The target was a bacterial polynucleotide kinase, or possibly a single domain of one, with this sequence: MEKTFAIDFDGVIHAYSRGWQASGDIYDKPIPGAREAMANLVSQGFQVAILTARLNPKFDDAPEQKKKIITWLAENEFAEGVHYHEVTNNKPSAIAYIDDRAVRFTNWDQTNEVLHDLVNKGGY

Its binding site spanned one face of a helix, the adjacent strands and several loops. The starting design was a helical minibinder of 70 residues: SGMNAAELDERAKEVFARFKELAEAGDEEGLERYFDEAMEEVADEPGVQALYTINFLMQLILLRERRAAQ

Structure prediction before any mutation:
Amino acid sequence: MEKTFAIDFDGVIHAYSRGWQASGDIYDKPIPGAREAMANLVSQGFQVAILTARLNPKFDDAPEQKKKIITWLAENEFAEGVHYHEVTNNKPSAIAYIDDRAVRFTNWDQTNEVLHDLVNKGGY
Amino acid sequence: SGMNAAELDERAKEVFARFKELAEAGDEEGLERYFDEAMEEVADEPGVQALYTINFLMQLILLRERRAAQ
């Protein structure tokens, strides 16, 4: 069985401290520890998929965004086959999905509280 | 956490090495306790927490696989 971790790009690998910029540029540094964490996974035989909404095909600039991500990864010394295996918007079969905006489900009571707080605190 | 980016980077290396040591020793309870401590240390750094979590889960899986193979 292929052992895969799927991790988000912005906020998990890319610091993304100023959020989305109108140009779609990737402007920040890596999250501290990202290269080491990802290299450890690959060296131990795990697959690492970078799963990002930047590549959603409904956006006209999705191919340009993929090039930007791959360029940024190389510039910051992330190498395919060493730190990651793919950059994709297709949710792979994975052991876990790591995303800083995910709502962890345990039950509907907890989930409703989290979502209610998110809406009430002005995020949406 | 009070650490700058360079300090966080060095600390992550130490944390990942300790995860590995505990997992290789078969000390699952110790691994889980250390993970909780490490997560508290970087409670204000969600990206770093995500990276800690991934490496912890990797080590836990490998530990359990080694145990199942014995």

Every structure here, like every gain, loss or tie, was computed rather than measured. Each variant was built on and compared with the template, meaning the best design up to that point.

At the start, the binder's first helix lay along target Pro32, Gly33, Glu36 and Ala37. Its third helix ran from the target's Ile31 loop, past Phe5, Leu41 and Phe46, to a salt bridge between binder Glu65 and target Lys3.

Variant 1, L8V+K13R+L51Q, was predicted to diminish binding sharply. Binder Leu8 had rested on target Pro32, Lys13 had formed a salt bridge with target Glu36, and Leu51 had covered target Ile31, Gly33, Ala34 and Ala37. Arginine keeps the positive charge, so the shorter valine and the polar glutamine on a nonpolar patch seemed likelier culprits. The model could not place this variant reliably, leaving its new contacts unknown.

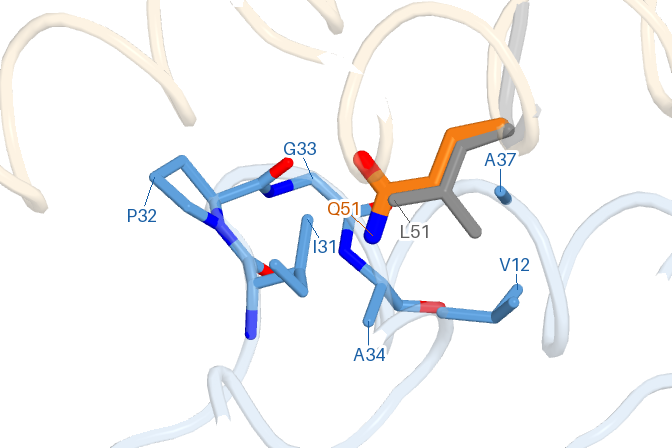
L51Q overlaid on the template's pose near target Ile31, Gly33, Ala34 and Ala37, with the old side chain gray, the new one orange and target residues blue. Throughout, dashed lines are the polar contacts of just the one model drawn; the text goes by what most predictions agree on, which may be fewer bonds.

Variant 2, I54A, came out far behind in the prediction. Ile54, in the binder's third helix, had reached into a hydrophobic cluster of target Phe5, Ile7, Leu41 and Ile98. With only a methyl group left there, no dependable pose emerged, suggesting that the starting design relied on that packing.

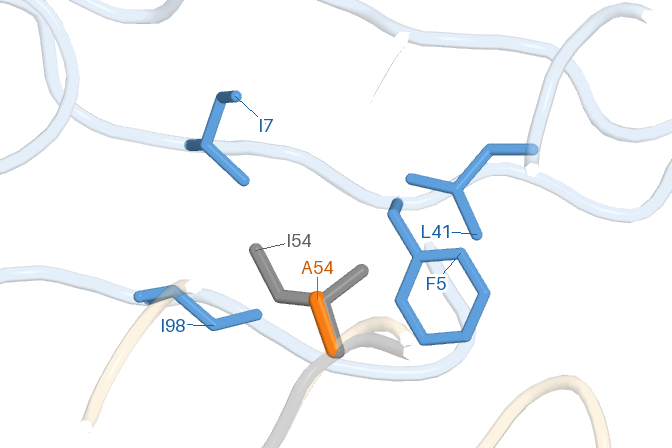
I54A superimposed on the template's pose, with target Phe5, Ile7, Leu41 and Ile98.

For variant 3, D9Y+K13N+L62H, predicted binding fell steeply. Binder Asp9 had hydrogen-bonded to the backbone of target Gly33, although it sat near the like charge of target Glu36. Asn13 could not preserve the salt bridge, and His62 put a polar ring where leucine had touched target Gln44 and Phe46. Any of these could have unsettled the complex.

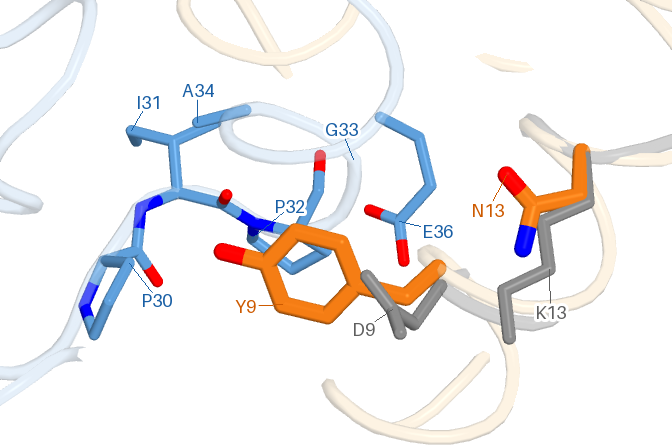
D9Y and K13N on the template's pose, near target Pro32, Gly33 and Glu36.

Variant 4, A5V, was predicted to weaken binding greatly. Ala5, early in the binder's first helix, had only grazed target Pro32, and that contact hardly explained the loss of a clear pose. Valine's branched side chain is less comfortable in a helix, which may have contributed.

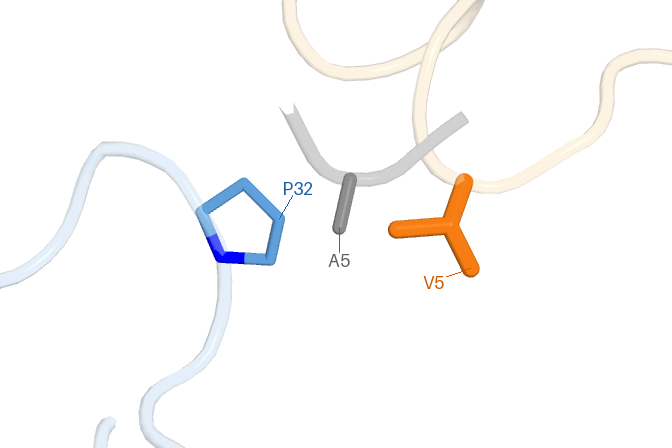
A5V beside target Pro32.

Variant 5, F16L, also finished far behind in the prediction. Binder Phe16 had lain against Glu36 and Ala37 on the target helix. Leucine is hydrophobic too, yet the variant had no convincing placement, so the reach or flat face of the ring probably mattered.

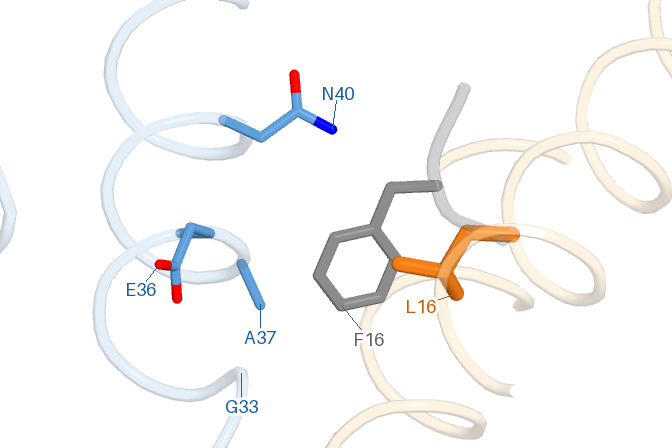
F16L with target Gly33, Glu36, Ala37 and Asn40.

With variant 6, L8F+K13Y+L57Y, came a large predicted loss of binding. Aromatic rings replaced the binder side chains facing target Pro32, Glu36 and Phe5, respectively, and the charge pair with Glu36 was given up. The pose became uncertain, and crowding could not be told apart from the loss of charge.

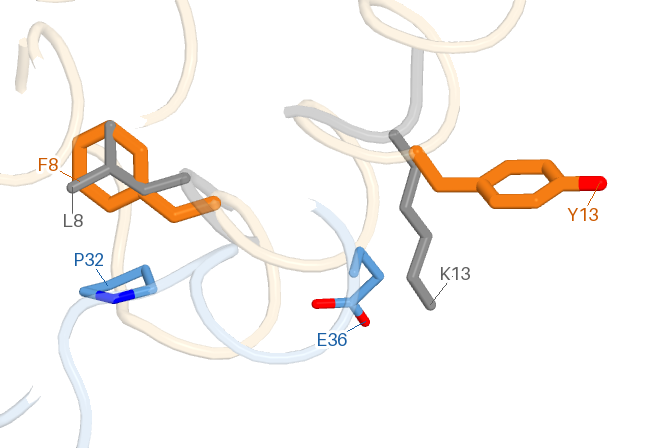
K13Y and L8F near target Glu36 and Pro32.

Variant 7, L8F+D9T+L62D, was predicted to diminish binding severely. It enlarged the binder residue on target Pro32, replaced the aspartate bonded to target Gly33, and set a carboxylate where Leu62 had met target Gln44 and Phe46. Shielding a charge from water against a phenyl ring is costly, but with no reliable pose and three mutations, that was only one candidate.

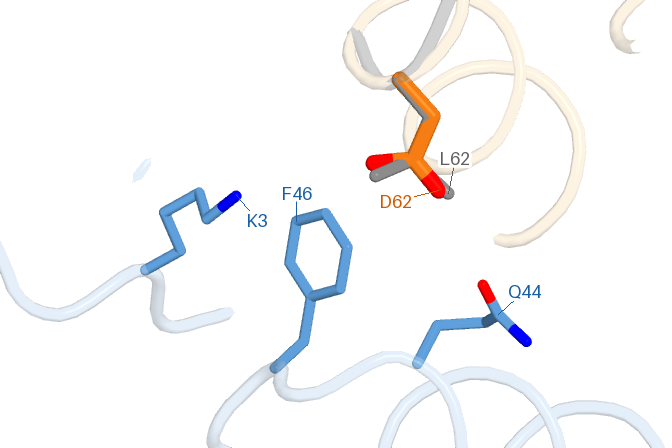
L62D laid over the template's pose, with target Lys3, Gln44 and Phe46.

The prediction put variant 8, K13D+L57F+M58I, far behind. Binder Asp13 would have confronted target Glu36 with another negative charge, and Phe57 added bulk next to target Phe5. Binder Met58 had fitted among target Asn40, Leu41, Gln44 and Phe46, a space that the shorter, stiffer isoleucine might fill poorly. No trustworthy arrangement was found.

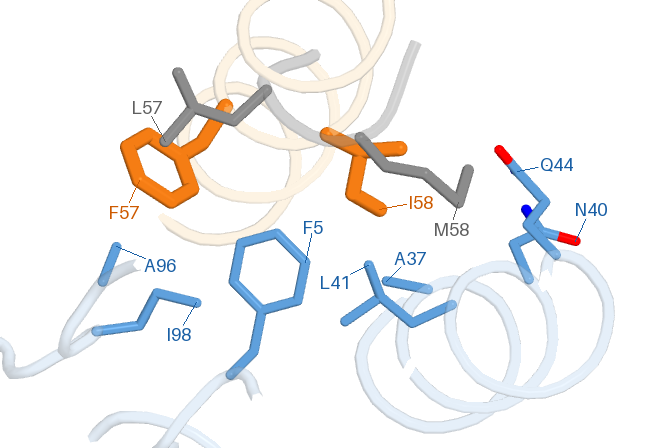
M58I and L57F near target Phe5, Asn40, Leu41 and Gln44.

Variant 9, F19M, was predicted to boost binding and became the template. Position 19, in the binder's first helix, had no consistent contact with the target as either phenylalanine or methionine, so the contacts did not explain the gain. The flexible methionine may have changed how the binder's own helices settled together.

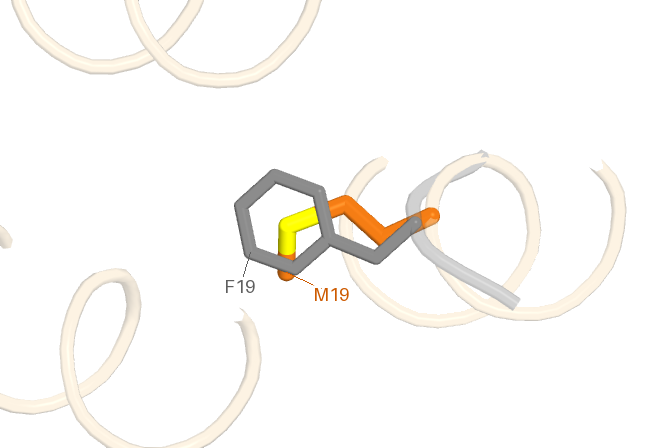
F19M, with no target residue near enough to show.

Variant 10, L57Y, left predicted binding essentially unchanged and was not kept. Binder Tyr57 leaned on target Phe5 just as leucine had. The position evidently had room for a ring, which made L57Y a less likely cause of the loss in variant 6, although the template had changed since then.

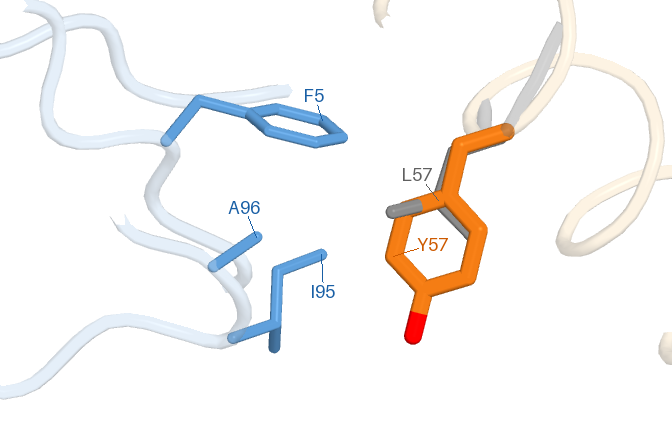
L57Y with target Phe5, Ile95 and Ala96.

Variant 11, E32F+M39Q+I54A, came out ahead in the prediction, and all three mutations joined F19M in the template. Positions 32 and 39, in the binder's second helix, made no lasting target contact before or after. Binder Ala54 still touched target Phe5 and Ile98 but no longer reached Ile7 or Leu41, while binder Leu51 gained a contact with target Val12.

The same I54A had caused a large predicted loss on its own in variant 2. Here it had Met19, Phe32 and Gln39 around it in the binder, and perhaps the bundle could seat itself a little differently. No single mutation could be credited, and the value of a small residue at 54 apparently depended on its background.

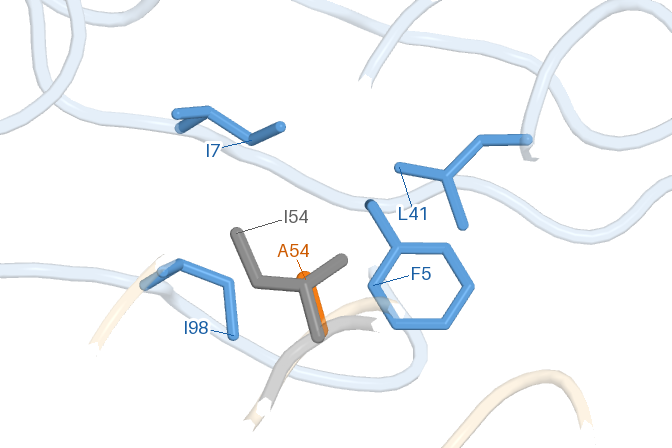
I54A with target Phe5, Ile7, Leu41 and Ile98.

Variant 12, A12M+L51F+M58F, was predicted to diminish binding drastically. Binder Ala12 had just brushed target Gly33, while Leu51 and Met58 were each already surrounded by target residues, on the Ile31 loop side and the Phe46 side, respectively. All three replacements were bulkier, so overcrowding was a plausible reason why no firm pose appeared.

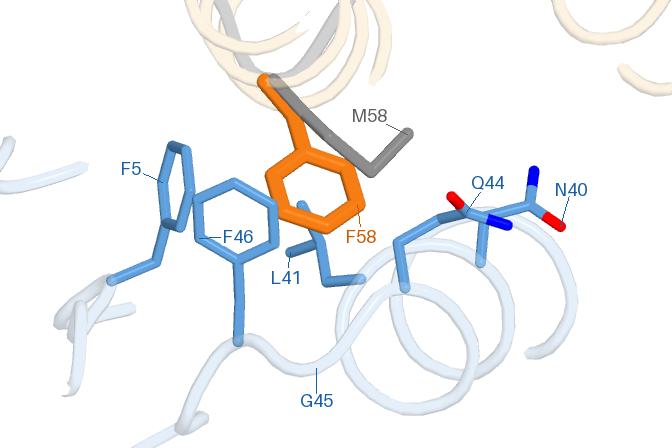
M58F superimposed on the template's pose, near target Asn40, Leu41, Gln44 and Phe46.

Variant 13, A5S+A12S+L51E, fell far behind in the prediction. The serines replaced binder alanines that had lightly touched target Pro32 and Gly33. Glu51 brought a charge to the nonpolar surface around target Val12, Ile31, Ala34 and Ala37. The binder could not be placed with confidence, as with glutamine at 51, though neither substitution was tested alone.

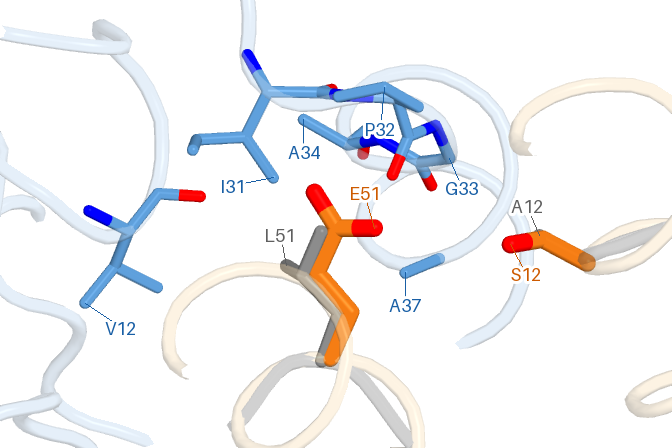
L51E and A12S overlaid on the template's pose, with target Val12, Ile31, Gly33 and Ala37.

In variant 14, F16A, predicted binding dropped heavily. Removing the binder's ring took away the surface that had covered target Glu36 and Ala37, and the pose was no longer well defined. Together with F16L, this pointed to a need for more than a small or medium aliphatic side chain.

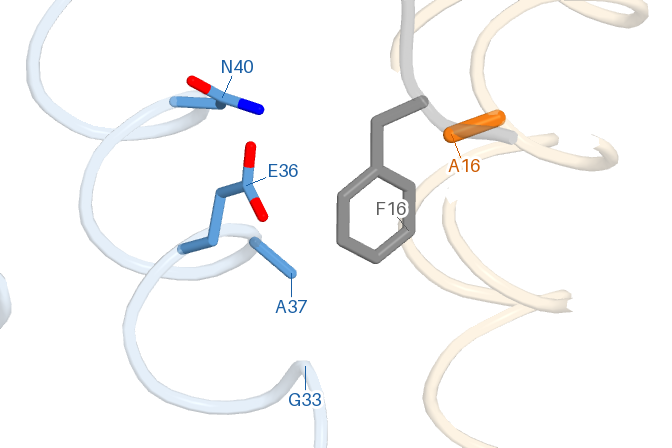
F16A near target Gly33, Glu36, Ala37 and Asn40.

Variant 15, A6E, came out about level in the prediction, so the template stayed. Neither alanine nor glutamate at this first-helix position engaged the target consistently, which probably explained why a charge was tolerated. Binder Ile61 lost its contact with target Ile95 at no apparent cost.

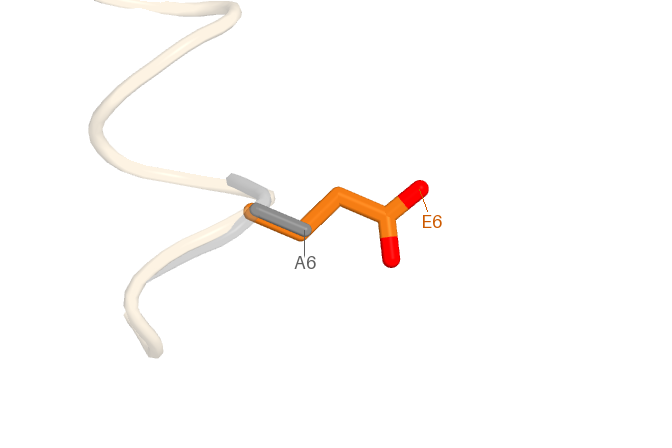
A6E, with no target residue close enough to draw.

Variant 16, L8I+N55Q+M58Y, was predicted to cut binding substantially. Binder Asn55 had touched target Ala37 and hydrogen-bonded to both its backbone and target Asn40. Such bonds are sensitive to distance, and glutamine's extra carbon may have spoiled them. The branched Ile8 by target Pro32 and the bulky Tyr58 by target Leu41 and Phe46 were also suspects, with no secure pose to decide among them.

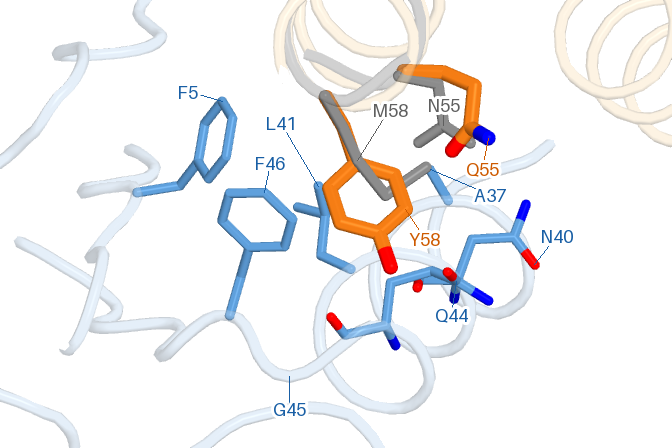
M58Y and N55Q on the template's pose, near target Ala37, Asn40, Leu41 and Phe46.

Variant 17, K13E+F16Y+P46A, trailed by a wide margin in the prediction and lacked a clear placement. In this template, binder Lys13 lay against target Glu36 without a salt bridge, but a glutamate there could still have been repelled. Tyr16 added a hydroxyl to the ring on target Glu36 and Ala37. Ala46 replaced a binder proline that had skimmed target Asp100 and may have helped start the third helix.

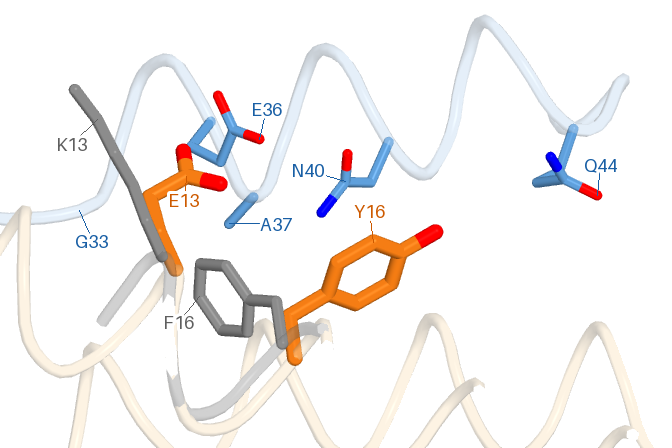
F16Y and K13E laid over the template's pose, with target Glu36, Ala37 and Asn40.

Variant 18, L8Y, was predicted to diminish binding strongly. Binder Tyr8 still rested on target Pro32, but binder Val48 lost its own contact with Pro32 and binder Leu51 lost target Gly33. The larger ring seemed to keep the local contact while easing the third helix away from this loop, which might also apply to the earlier L8F variants.

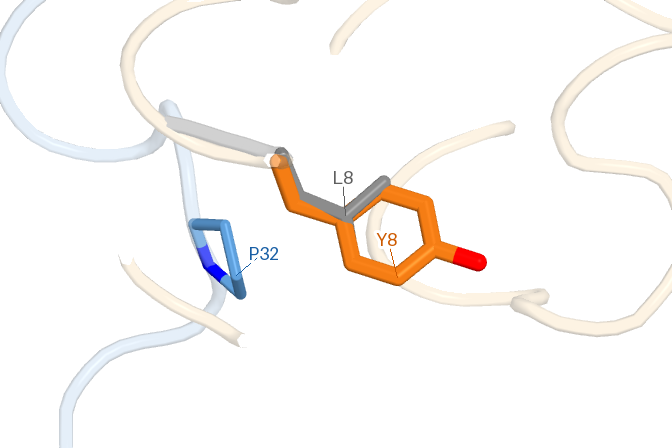
L8Y beside target Pro32.

Variant 19, D9I+K13H+A54Y, ended far behind in the prediction. Binder Ile9 could not make aspartate's side-chain hydrogen bond to target Gly33, and His13 offered target Glu36 a shorter, mostly neutral partner. Tyr54 demanded much more space against target Phe5 and Ile98 than either alanine or isoleucine. Any of these might explain why the pose was unresolved.

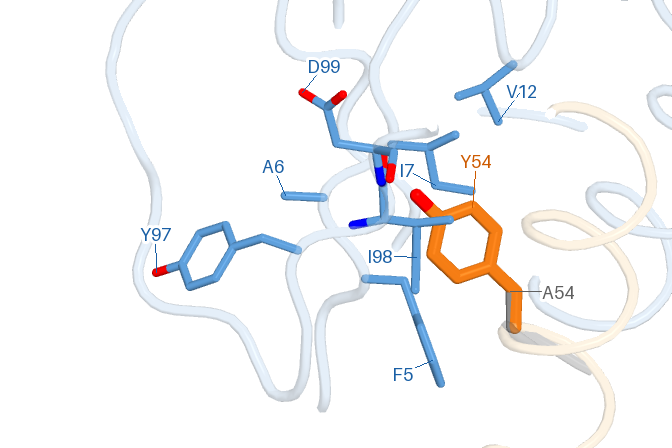
A54Y superimposed on the template's pose, near target Phe5, Ile7, Val12 and Ile98.

The best design overall was variant 11, carrying F19M+E32F+M39Q+I54A. It came out far ahead of the start in the prediction, with a confidently modelled interface and this sequence: SGMNAAELDERAKEVFARMKELAEAGDEEGLFRYFDEAQEEVADEPGVQALYTANFLMQLILLRERRAAQ

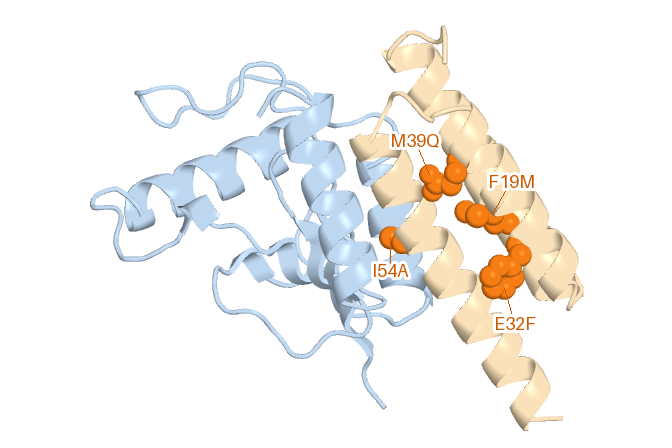
The whole final complex, with the target pale blue, the binder pale orange and the side chains that differ from the start as orange spheres.

For this target, the predictions favored a closely fitted, mostly nonpolar face on the binder's third helix. Leu51 covered target Val12, Ile31, Gly33, Ala34 and Ala37, flanked by Val48 on Pro32 and Ala50 on Val12. Flexible Met58 sat among target Asn40, Leu41, Gln44 and Phe46, with Ile61 and Leu62 extending the cover over Phe46. Facing target Phe5, position 57 accepted leucine or tyrosine, while position 54 accommodated alanine only alongside the other retained mutations and otherwise favored isoleucine.

On the binder's first helix, the clearest preferences were phenylalanine at 16, leucine over tyrosine at 8, and alanine over valine at 5. The favored polar contacts joined binder Asp9 to the target Gly33 backbone, Asn55 to target Ala37 and Asn40, and Glu65 to target Lys3, with Lys13 beside target Glu36. None of those polar residues was tested alone.

The predictions argued against shrinking binder Phe16 or putting a ring at 8. More tentatively, since the evidence came from combined mutations, they disfavored acids at 13, polar residues at 51 and 62, and aromatics at 51, 54 and 58. Both predicted gains involved positions away from the target, so the binder's own framework deserved as much attention as its contact face.